# Mutations in a minibinder against a Thorarchaeota SCP2 domain-containing protein

The target is the SCP2 domain-containing protein from Thorarchaeota archaeon.

Target sequence: MKRSLRSELDMAGRPQAGKYIEDKSAFVICSGQGIWMSREKVLAHLKEIAKRFDDPKIQKRFVGYNKTLQFVFPDINTSMYLKIGDGKVLAVGEGVVPSELQVTMDSTVFLGIMAKTESPMAAYSAGKLKTKGEVPDLLKLQKLLL

Starting minibinder sequence: NLSKKEKERRLRDIFLEFLDKFWGHLLKNYPDDDELQVEFMKFYLEFLEADPDSVADFFKRFFRQFPDYFKDFDKEELERFLNMFRDLLKN

Predicted starting complex, target first:
Amino acid sequence: MKRSLRSELDMAGRPQAGKYIEDKSAFVICSGQGIWMSREKVLAHLKEIAKRFDDPKIQKRFVGYNKTLQFVFPDINTSMYLKIGDGKVLAVGEGVVPSELQVTMDSTVFLGIMAKTESPMAAYSAGKLKTKGEVPDLLKLQKLLL
Amino acid sequence: NLSKKEKERRLRDIFLEFLDKFWGHLLKNYPDDDELQVEFMKFYLEFLEADPDSVADFFKRFFRQFPDYFKDFDKEELERFLNMFRDLLKN
Repeated sequence: MKRSLRSELDMAGRPQAGKYIEDKSAFVICSGQGIWMSREKVLAHLKEIAKRFDDPKIQKRFVGYNKTLQFVFPDINTSMYLKIGDGKVLAVGEGVVPSELQVTMDSTVFLGIMAKTESPMAAYSAGKLKTKGEVPDLLKLQKLLL
Repeated sequence: NLSKKEKERRLRDIFLEFLDKFWGHLLKNYPDDDELQVEFMKFYLEFLEADPDSVADFFKRFFRQFPDYFKDFDKEELERFLNMFRDLLKN
């Protein structure tokens, strides 16, 4: 009943790629569900960040700002983006898109930052968070993350 | 007894911890000063790319570059940092 081929999503370091037997399948299914739940948590936080643009103070900060922020989460093999246009979020989506700013971190680091158990600056200095982009764009991103 | 390289690495770590706290101070007390925040971020990123043996130069540059922003900073944190930094330099 709890069988799923989705368990292969976290099989990069696991020996049962293409396995047709469900011995230990409850563990594998739970691991796949864990990755799916991490993806959904990350996406939910990005949508929450997008909702911050309902605040006029945030809107004013992004007047004339037309850029895409790319997020890359290697631990869950997922990339996401926020497309910003003139004080609004035009799109929140998955995948790799042309972007002016890219942030790479494991999803666990992102969730820690959102929960305020991890400092973005400390994560960056420790090599847990990597960026591409101009400093003003990095600052705007950090202010969106808090 | 620490090697020169290990002292420099520890000085770098102490200064990074201080800079993280100073960043929190800027966000709290100068939240709308984007130029200040960009200037500090550039300093911070430059320091991260630098060799550990340049820590003393970055330390001196920091106090010259941001002198007006210590009035509101936590004096106990500043004194703690300066004491830790001086103690490692003496050895």

All structures and binding outcomes described here come from computation, not from experiment.

## D34A

The first mutation alters the starting design, which serves as the template until a mutant outranks it. Binder D34, in helix 2, forms a salt bridge with target K143. The alanine mutant ranks lower and cannot be placed on the target with confidence. Removing the carboxylate probably costs a useful charge pair.

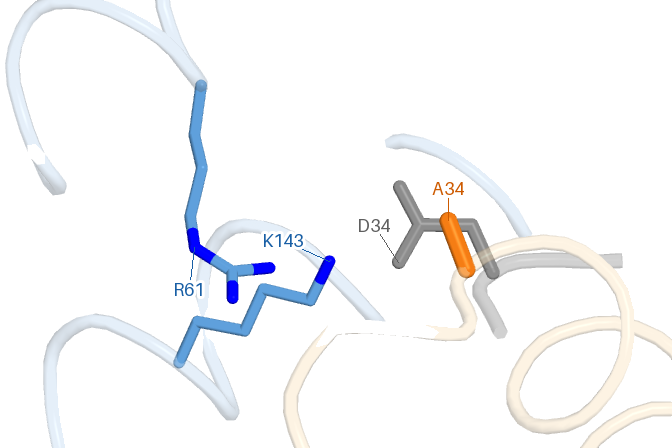
D34A near target R61 and K143, with the old side chain in gray, the new one in orange and target residues in blue. Throughout, dashed lines are the polar contacts of just the one model drawn; the text counts only contacts that most of the models share.

## D20I + K42F

Binder D20, in helix 1, hydrogen-bonds to target S119, while K42, in helix 2, lies against target V135. Together the mutations are predicted to be harmful, and the binding geometry becomes uncertain. Isoleucine cannot make the hydrogen bond, but the bulky phenylalanine could also be responsible.

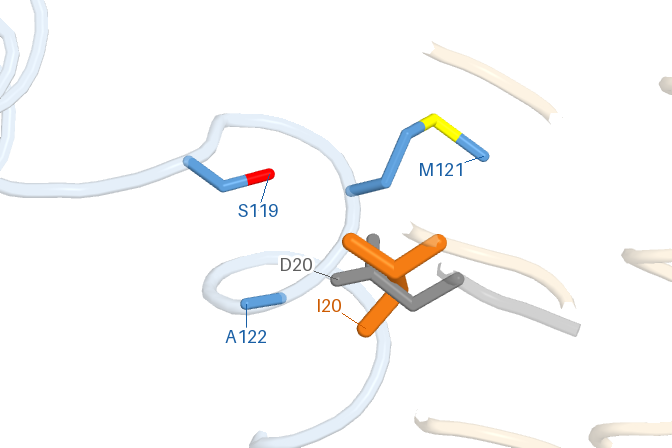
D20I with target S119, M121 and A122.

## L27P + L45D

In the template, L27 of helix 1 only grazes target Q142, and L45 of helix 2 rests against target Y124. This mutant ranks lower, with no dependable model of the complex. Either mutation could explain it: proline tends to disrupt helices, and aspartate brings a charge to a hydrophobic contact.

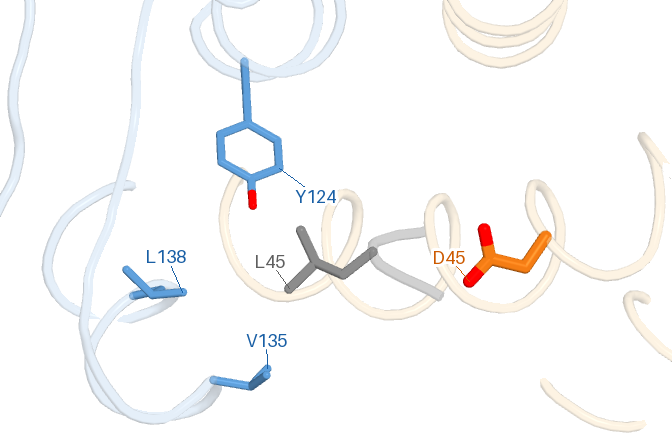
L45D, laid onto the template's pose, with target Y124, V135 and L138.

## D20E

This mutation lengthens the acidic binder side chain that hydrogen-bonds to target S119. The rank is essentially unchanged, so the template stays. E20 hydrogen-bonds to target S125 instead and touches target M121, apparently exchanging one serine partner for another of similar value.

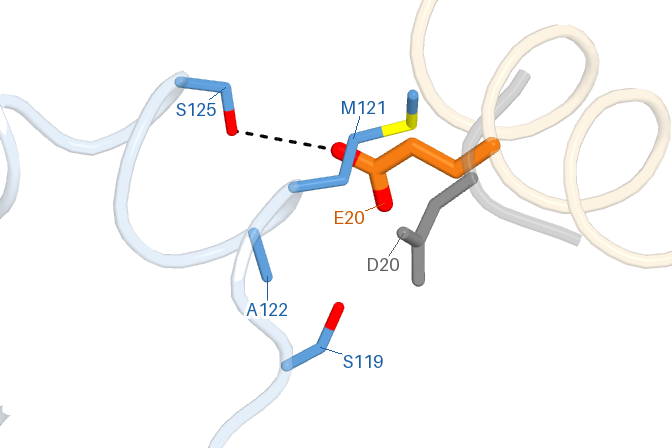
D20E with target S119, M121, A122 and S125.

## D34S

Serine replaces the binder aspartate that pairs with target K143. The mutation is predicted to be harmful, and the mutant's position on the target is unresolved. Since serine fares as alanine does, a small polar group seems an inadequate substitute for the negative charge.

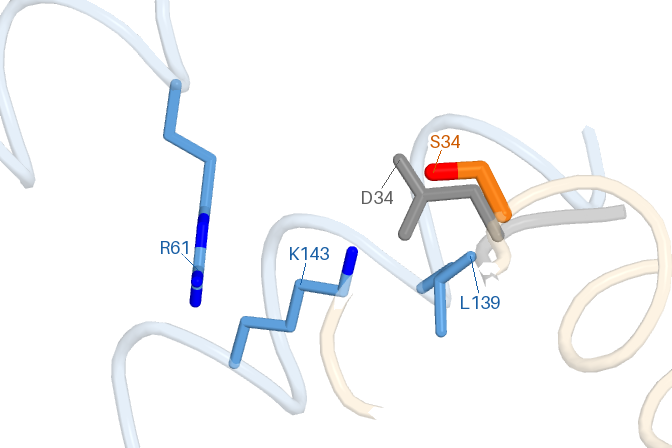
D34S with target R61, L139 and K143.

## V38E

Binder V38, in helix 2, makes only glancing contact with target V135, P136 and L139. The glutamate mutant ranks about level with the template and is not retained. Its placement is unreliable, so this is weak evidence that the position accepts a charge.

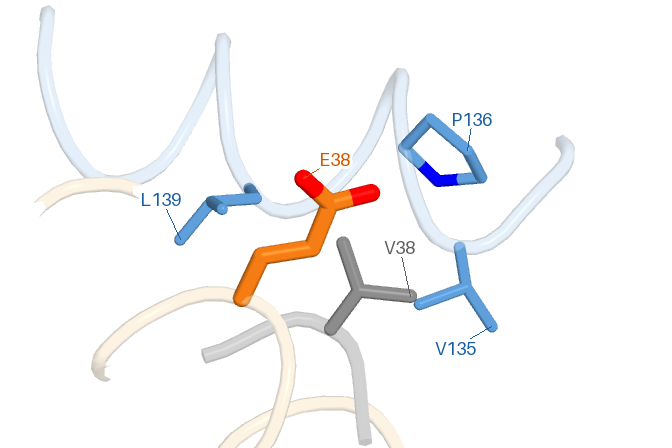
V38E with target V135, P136 and L139.

## L48M + K90N

Binder L48, in helix 2, sits against target Y124 and S125, whereas K90, in helix 4, has no persistent partner on the target. The pair is predicted to be harmless but brings no gain, and is set aside. M48 keeps the leucine's partners, and N90 stays out of the interface. Binder L27 now reaches target L146, and binder M41 reaches target L138 and L139, without benefit to the rank.

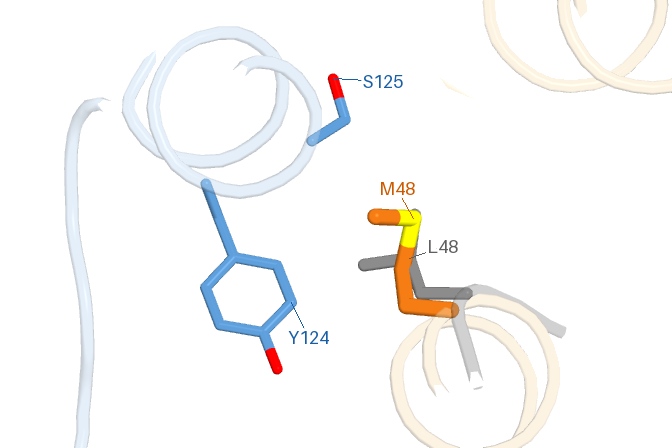
L48M with target Y124 and S125.

## L48Y

Here an aromatic ring replaces the binder leucine beside target Y124 and S125. The mutant ranks below the template, and its binding mode is unclear. A large, rigid ring may fit poorly in a space that accommodates leucine or methionine.

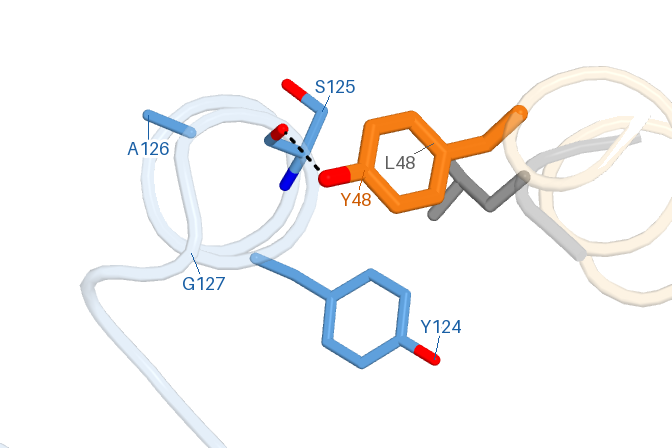
L48Y with target Y124, S125, A126 and G127.

## V38A + M41K

Both mutations fall in binder helix 2, where V38 skims target V135, P136 and L139, and M41 nestles against target M121 and V135. The combination is predicted to be harmful and yields no trustworthy complex. A charged lysine in this hydrophobic patch is a plausible cause, although its effect cannot be separated from that of shortening the valine.

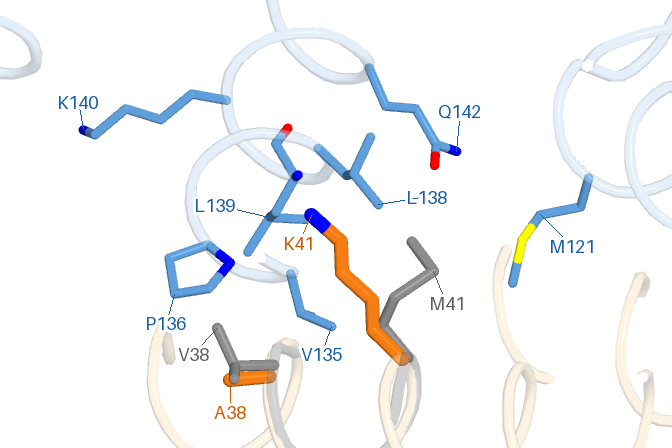
V38A + M41K, laid onto the template's pose, with target M121, V135, P136, L138, L139, K140 and Q142.

## F40Y

This mutation adds a hydroxyl to the helix 2 phenylalanine that contacts target M121. The ranking hardly moves, and the template is kept. Y40 has no consistent contact with the target, while binder M41 gains target L138 and L139, so the loss and gain may offset each other.

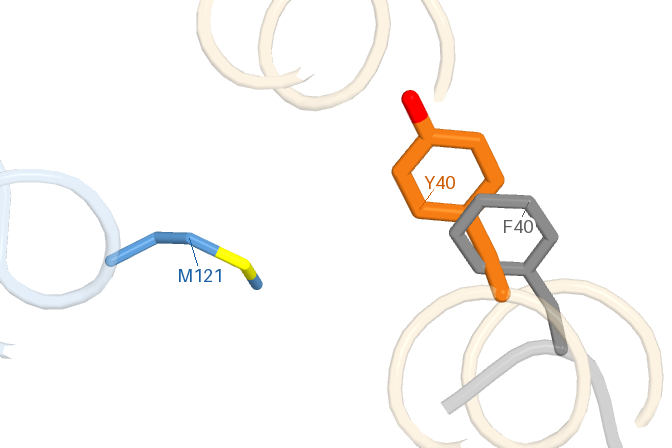
F40Y with target M121.

## D34E

Glutamate extends the binder side chain that forms the salt bridge with target K143. The mutation is predicted to be harmless, though not an improvement, and is dropped. The geometry is too uncertain to confirm that the bridge survives. Still, the contrast with alanine and serine suggests that charge matters more here than exact length.

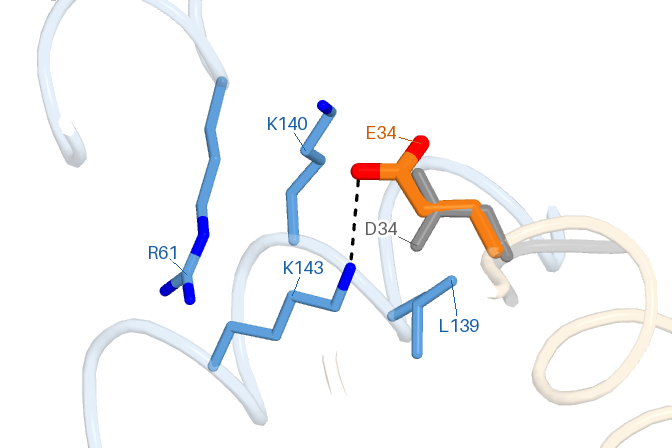
D34E with target R61, L139, K140 and K143.

## D32N + L48R

Binder D32, in a loop, forms a salt bridge with target R61, and L48 contacts target Y124 and S125. The double mutant ranks lower and has no well-defined placement. It both neutralizes a charge pair and puts a long cation at a packing site, so the cost cannot be assigned to either mutation.

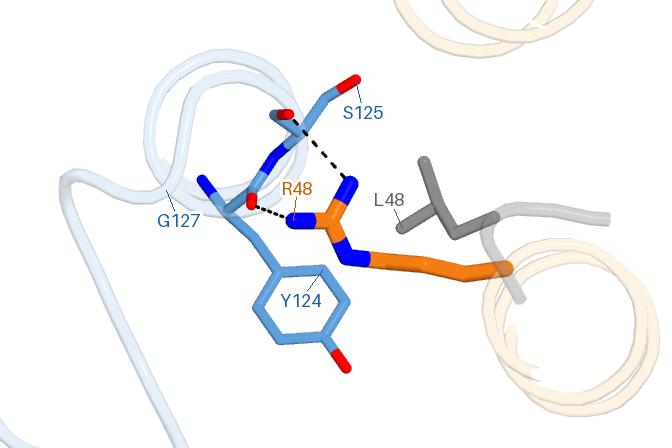
L48R with target Y124, S125 and G127.

## Q37Y + K42E

In binder helix 2, Q37 lies against target L139 and hydrogen-bonds to target K143, while K42 touches target V135. The mutant neither rises nor falls appreciably, leaving the template in place. Y37 contacts both of the glutamine's partners without the hydrogen bond, and E42 no longer engages the target. Binder Y44 gains a hydrogen bond to target S125, which may partly compensate.

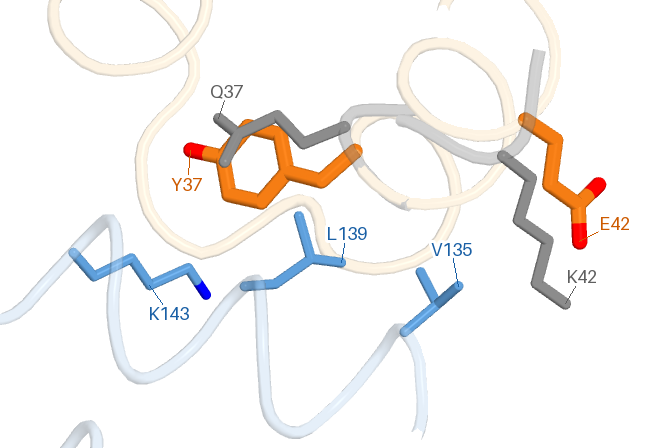
Q37Y + K42E with target V135, L139 and K143.

## Y44F

Binder Y44, in helix 2, presses against target M121 and hydrogen-bonds to its backbone. Removing the hydroxyl is predicted to be helpful, and this mutant becomes the template. F44 keeps the contact with M121 and adds target Y124. Freed from satisfying a hydrogen bond, the ring may settle better against these hydrophobic side chains.

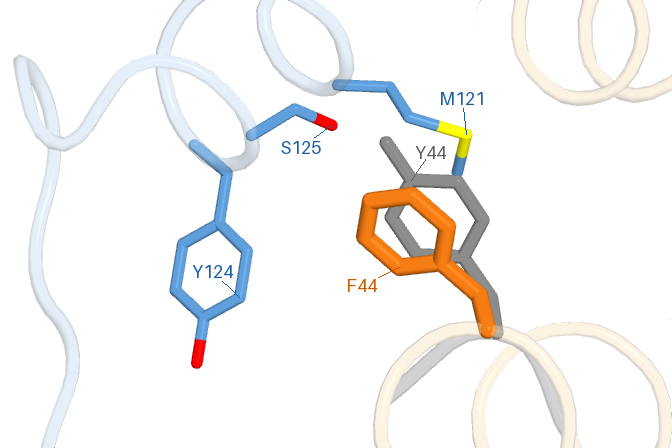
Y44F with target M121, Y124 and S125.

## W23S

The large ring of binder W23, in helix 1, contacts target M121, L139 and Q142. The serine mutant ranks higher and is carried forward, together with F44. S23 still touches M121 and now hydrogen-bonds to Q142. Binder L27 comes to rest against target Q142 and K143, and the backbone of binder loop residue P31 hydrogen-bonds to K143, while binder Q37 loses its bond to that lysine. The tryptophan may have been holding this part of the binder away from the target.

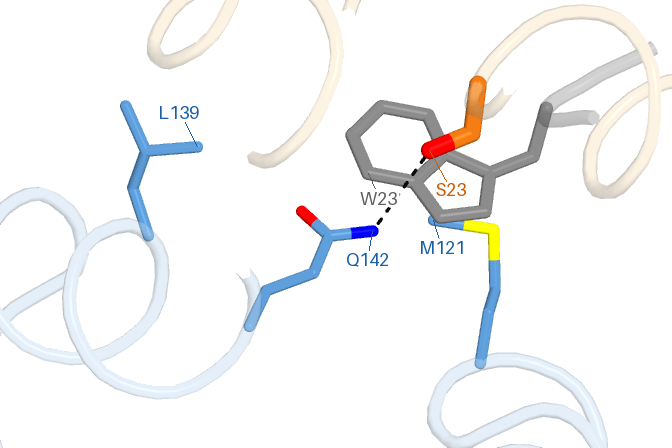
W23S with target M121, L139 and Q142.

## S23N + M41L

In the current template, S23 touches target M121 and hydrogen-bonds to target Q142, and M41 contacts target V135. The pair is predicted to be helpful, and both mutations enter the template. N23 preserves the serine's interactions, L41 spans target V135 and L139, and binder Q37 regains its hydrogen bond to target K143. Branched leucine may fill the hydrophobic patch better, but asparagine could contribute just as much.

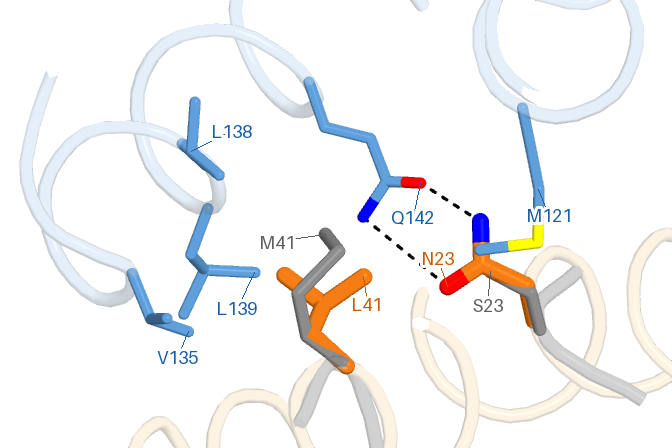
S23N + M41L with target M121, V135, L138, L139 and Q142.

## K42R

Arginine takes the place of the binder lysine lying against target V135. The mutant ranks about the same and is not adopted. R42 keeps that contact, which probably depends on the hydrocarbon stem common to both residues.

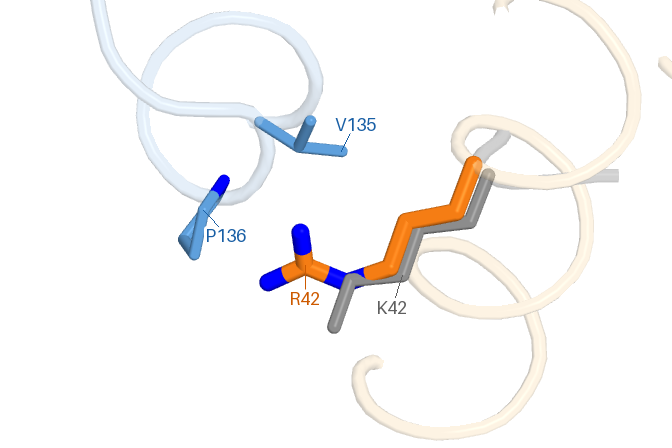
K42R with target V135 and P136.

## Q37Y + V38L

Binder Q37 and V38 now both contact target L139, and Q37 also hydrogen-bonds to target K143. Enlarging the two together is predicted to be harmful. Y37 touches L139 and K143 without the hydrogen bond, and L38 spreads across target V135, P136 and L139.

Elsewhere, binder L27 trades target K143 for L146, and binder D32 gains a salt bridge with target R61. Binder D20 loses a contact with target M121, as does binder K42 with V135. The added bulk may shift the binder into a poorer fit, but neither mutation is tested alone, and Q37Y appeared earlier in a neutral pair.

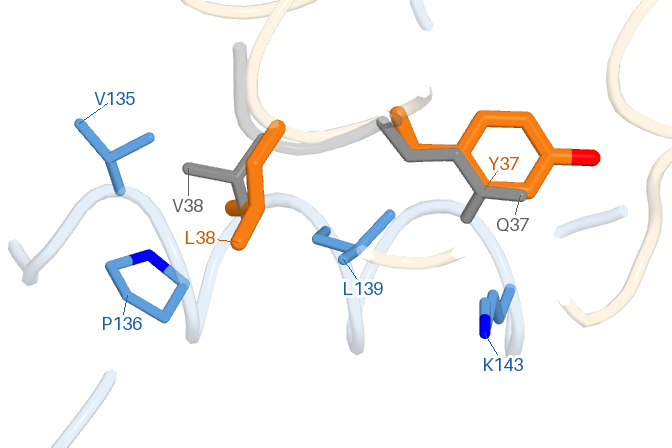
Q37Y + V38L with target V135, P136, L139 and K143.

## L48M

Methionine again replaces the binder leucine against target Y124 and S125, this time as a single mutation. The mutant ranks higher and becomes the template. M48 has the same partners, and binder D20 loses its contact with target M121, so the contacts do not explain the gain. A flexible side chain may simply fit better. The earlier neutral result involved K90N and a different template, either of which could account for the difference.

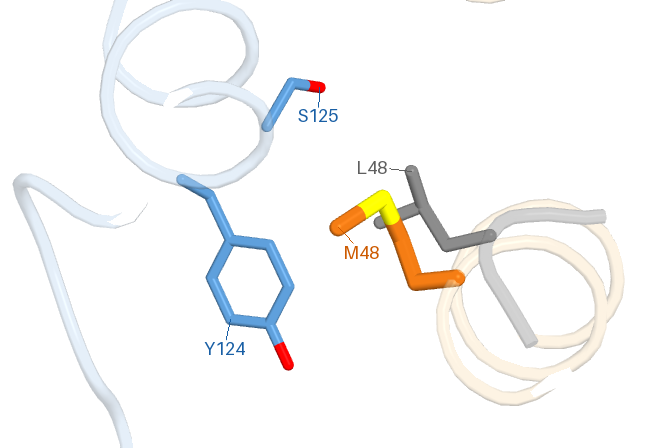
L48M with target Y124 and S125.

## The final design

The best design overall carries W23N + M41L + Y44F + L48M. It ranks far higher than the starting design, and its interface is predicted with confidence.

Final sequence: NLSKKEKERRLRDIFLEFLDKFNGHLLKNYPDDDELQVEFLKFFLEFMEADPDSVADFFKRFFRQFPDYFKDFDKEELERFLNMFRDLLKN

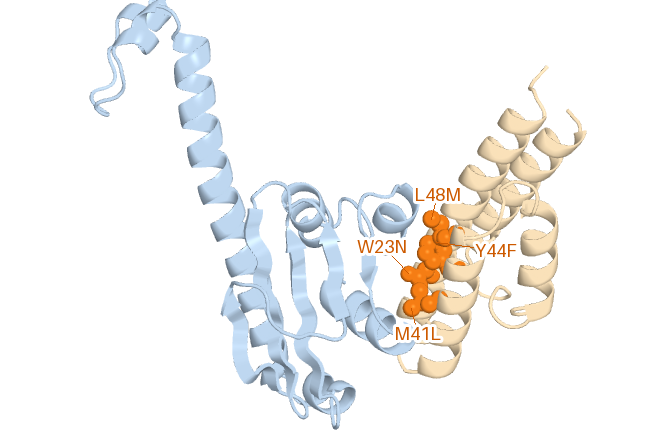
The final complex, with the target in pale blue, the binder in pale orange and side chains that differ from the start as orange spheres.

## What the predictions favor against this target

The predictions favor a hydrophobic face on binder helix 2. F40 and F44 meet target M121, L41 covers target V135 and L139, and F44, L45 and M48 gather around target Y124. Phenylalanine is preferred to tyrosine at position 44, and flexible methionine suits position 48 in the final design. Binder V38 and K42 border this face, against target P136 and L139 and target V135, respectively.

Polar residues are favored around it. Binder position 34 appears to need an acid for target K143, which also hydrogen-bonds to binder Q37 and the P31 backbone and contacts L27. Position 23 does better with a modest polar side chain, serine or asparagine, that can hydrogen-bond to target Q142. Position 20 accepts either acid, reaching target S119 or S125.

The clearest things to avoid are alanine or serine at binder position 34, tyrosine at 48 and tryptophan at 23. Charges at 41, 45 or 48, proline at 27, loss of the acid at 32, hydrophobic replacements at 20 and 42, and added bulk at 37 and 38 together are also suspect, although the evidence against them comes only from paired mutations.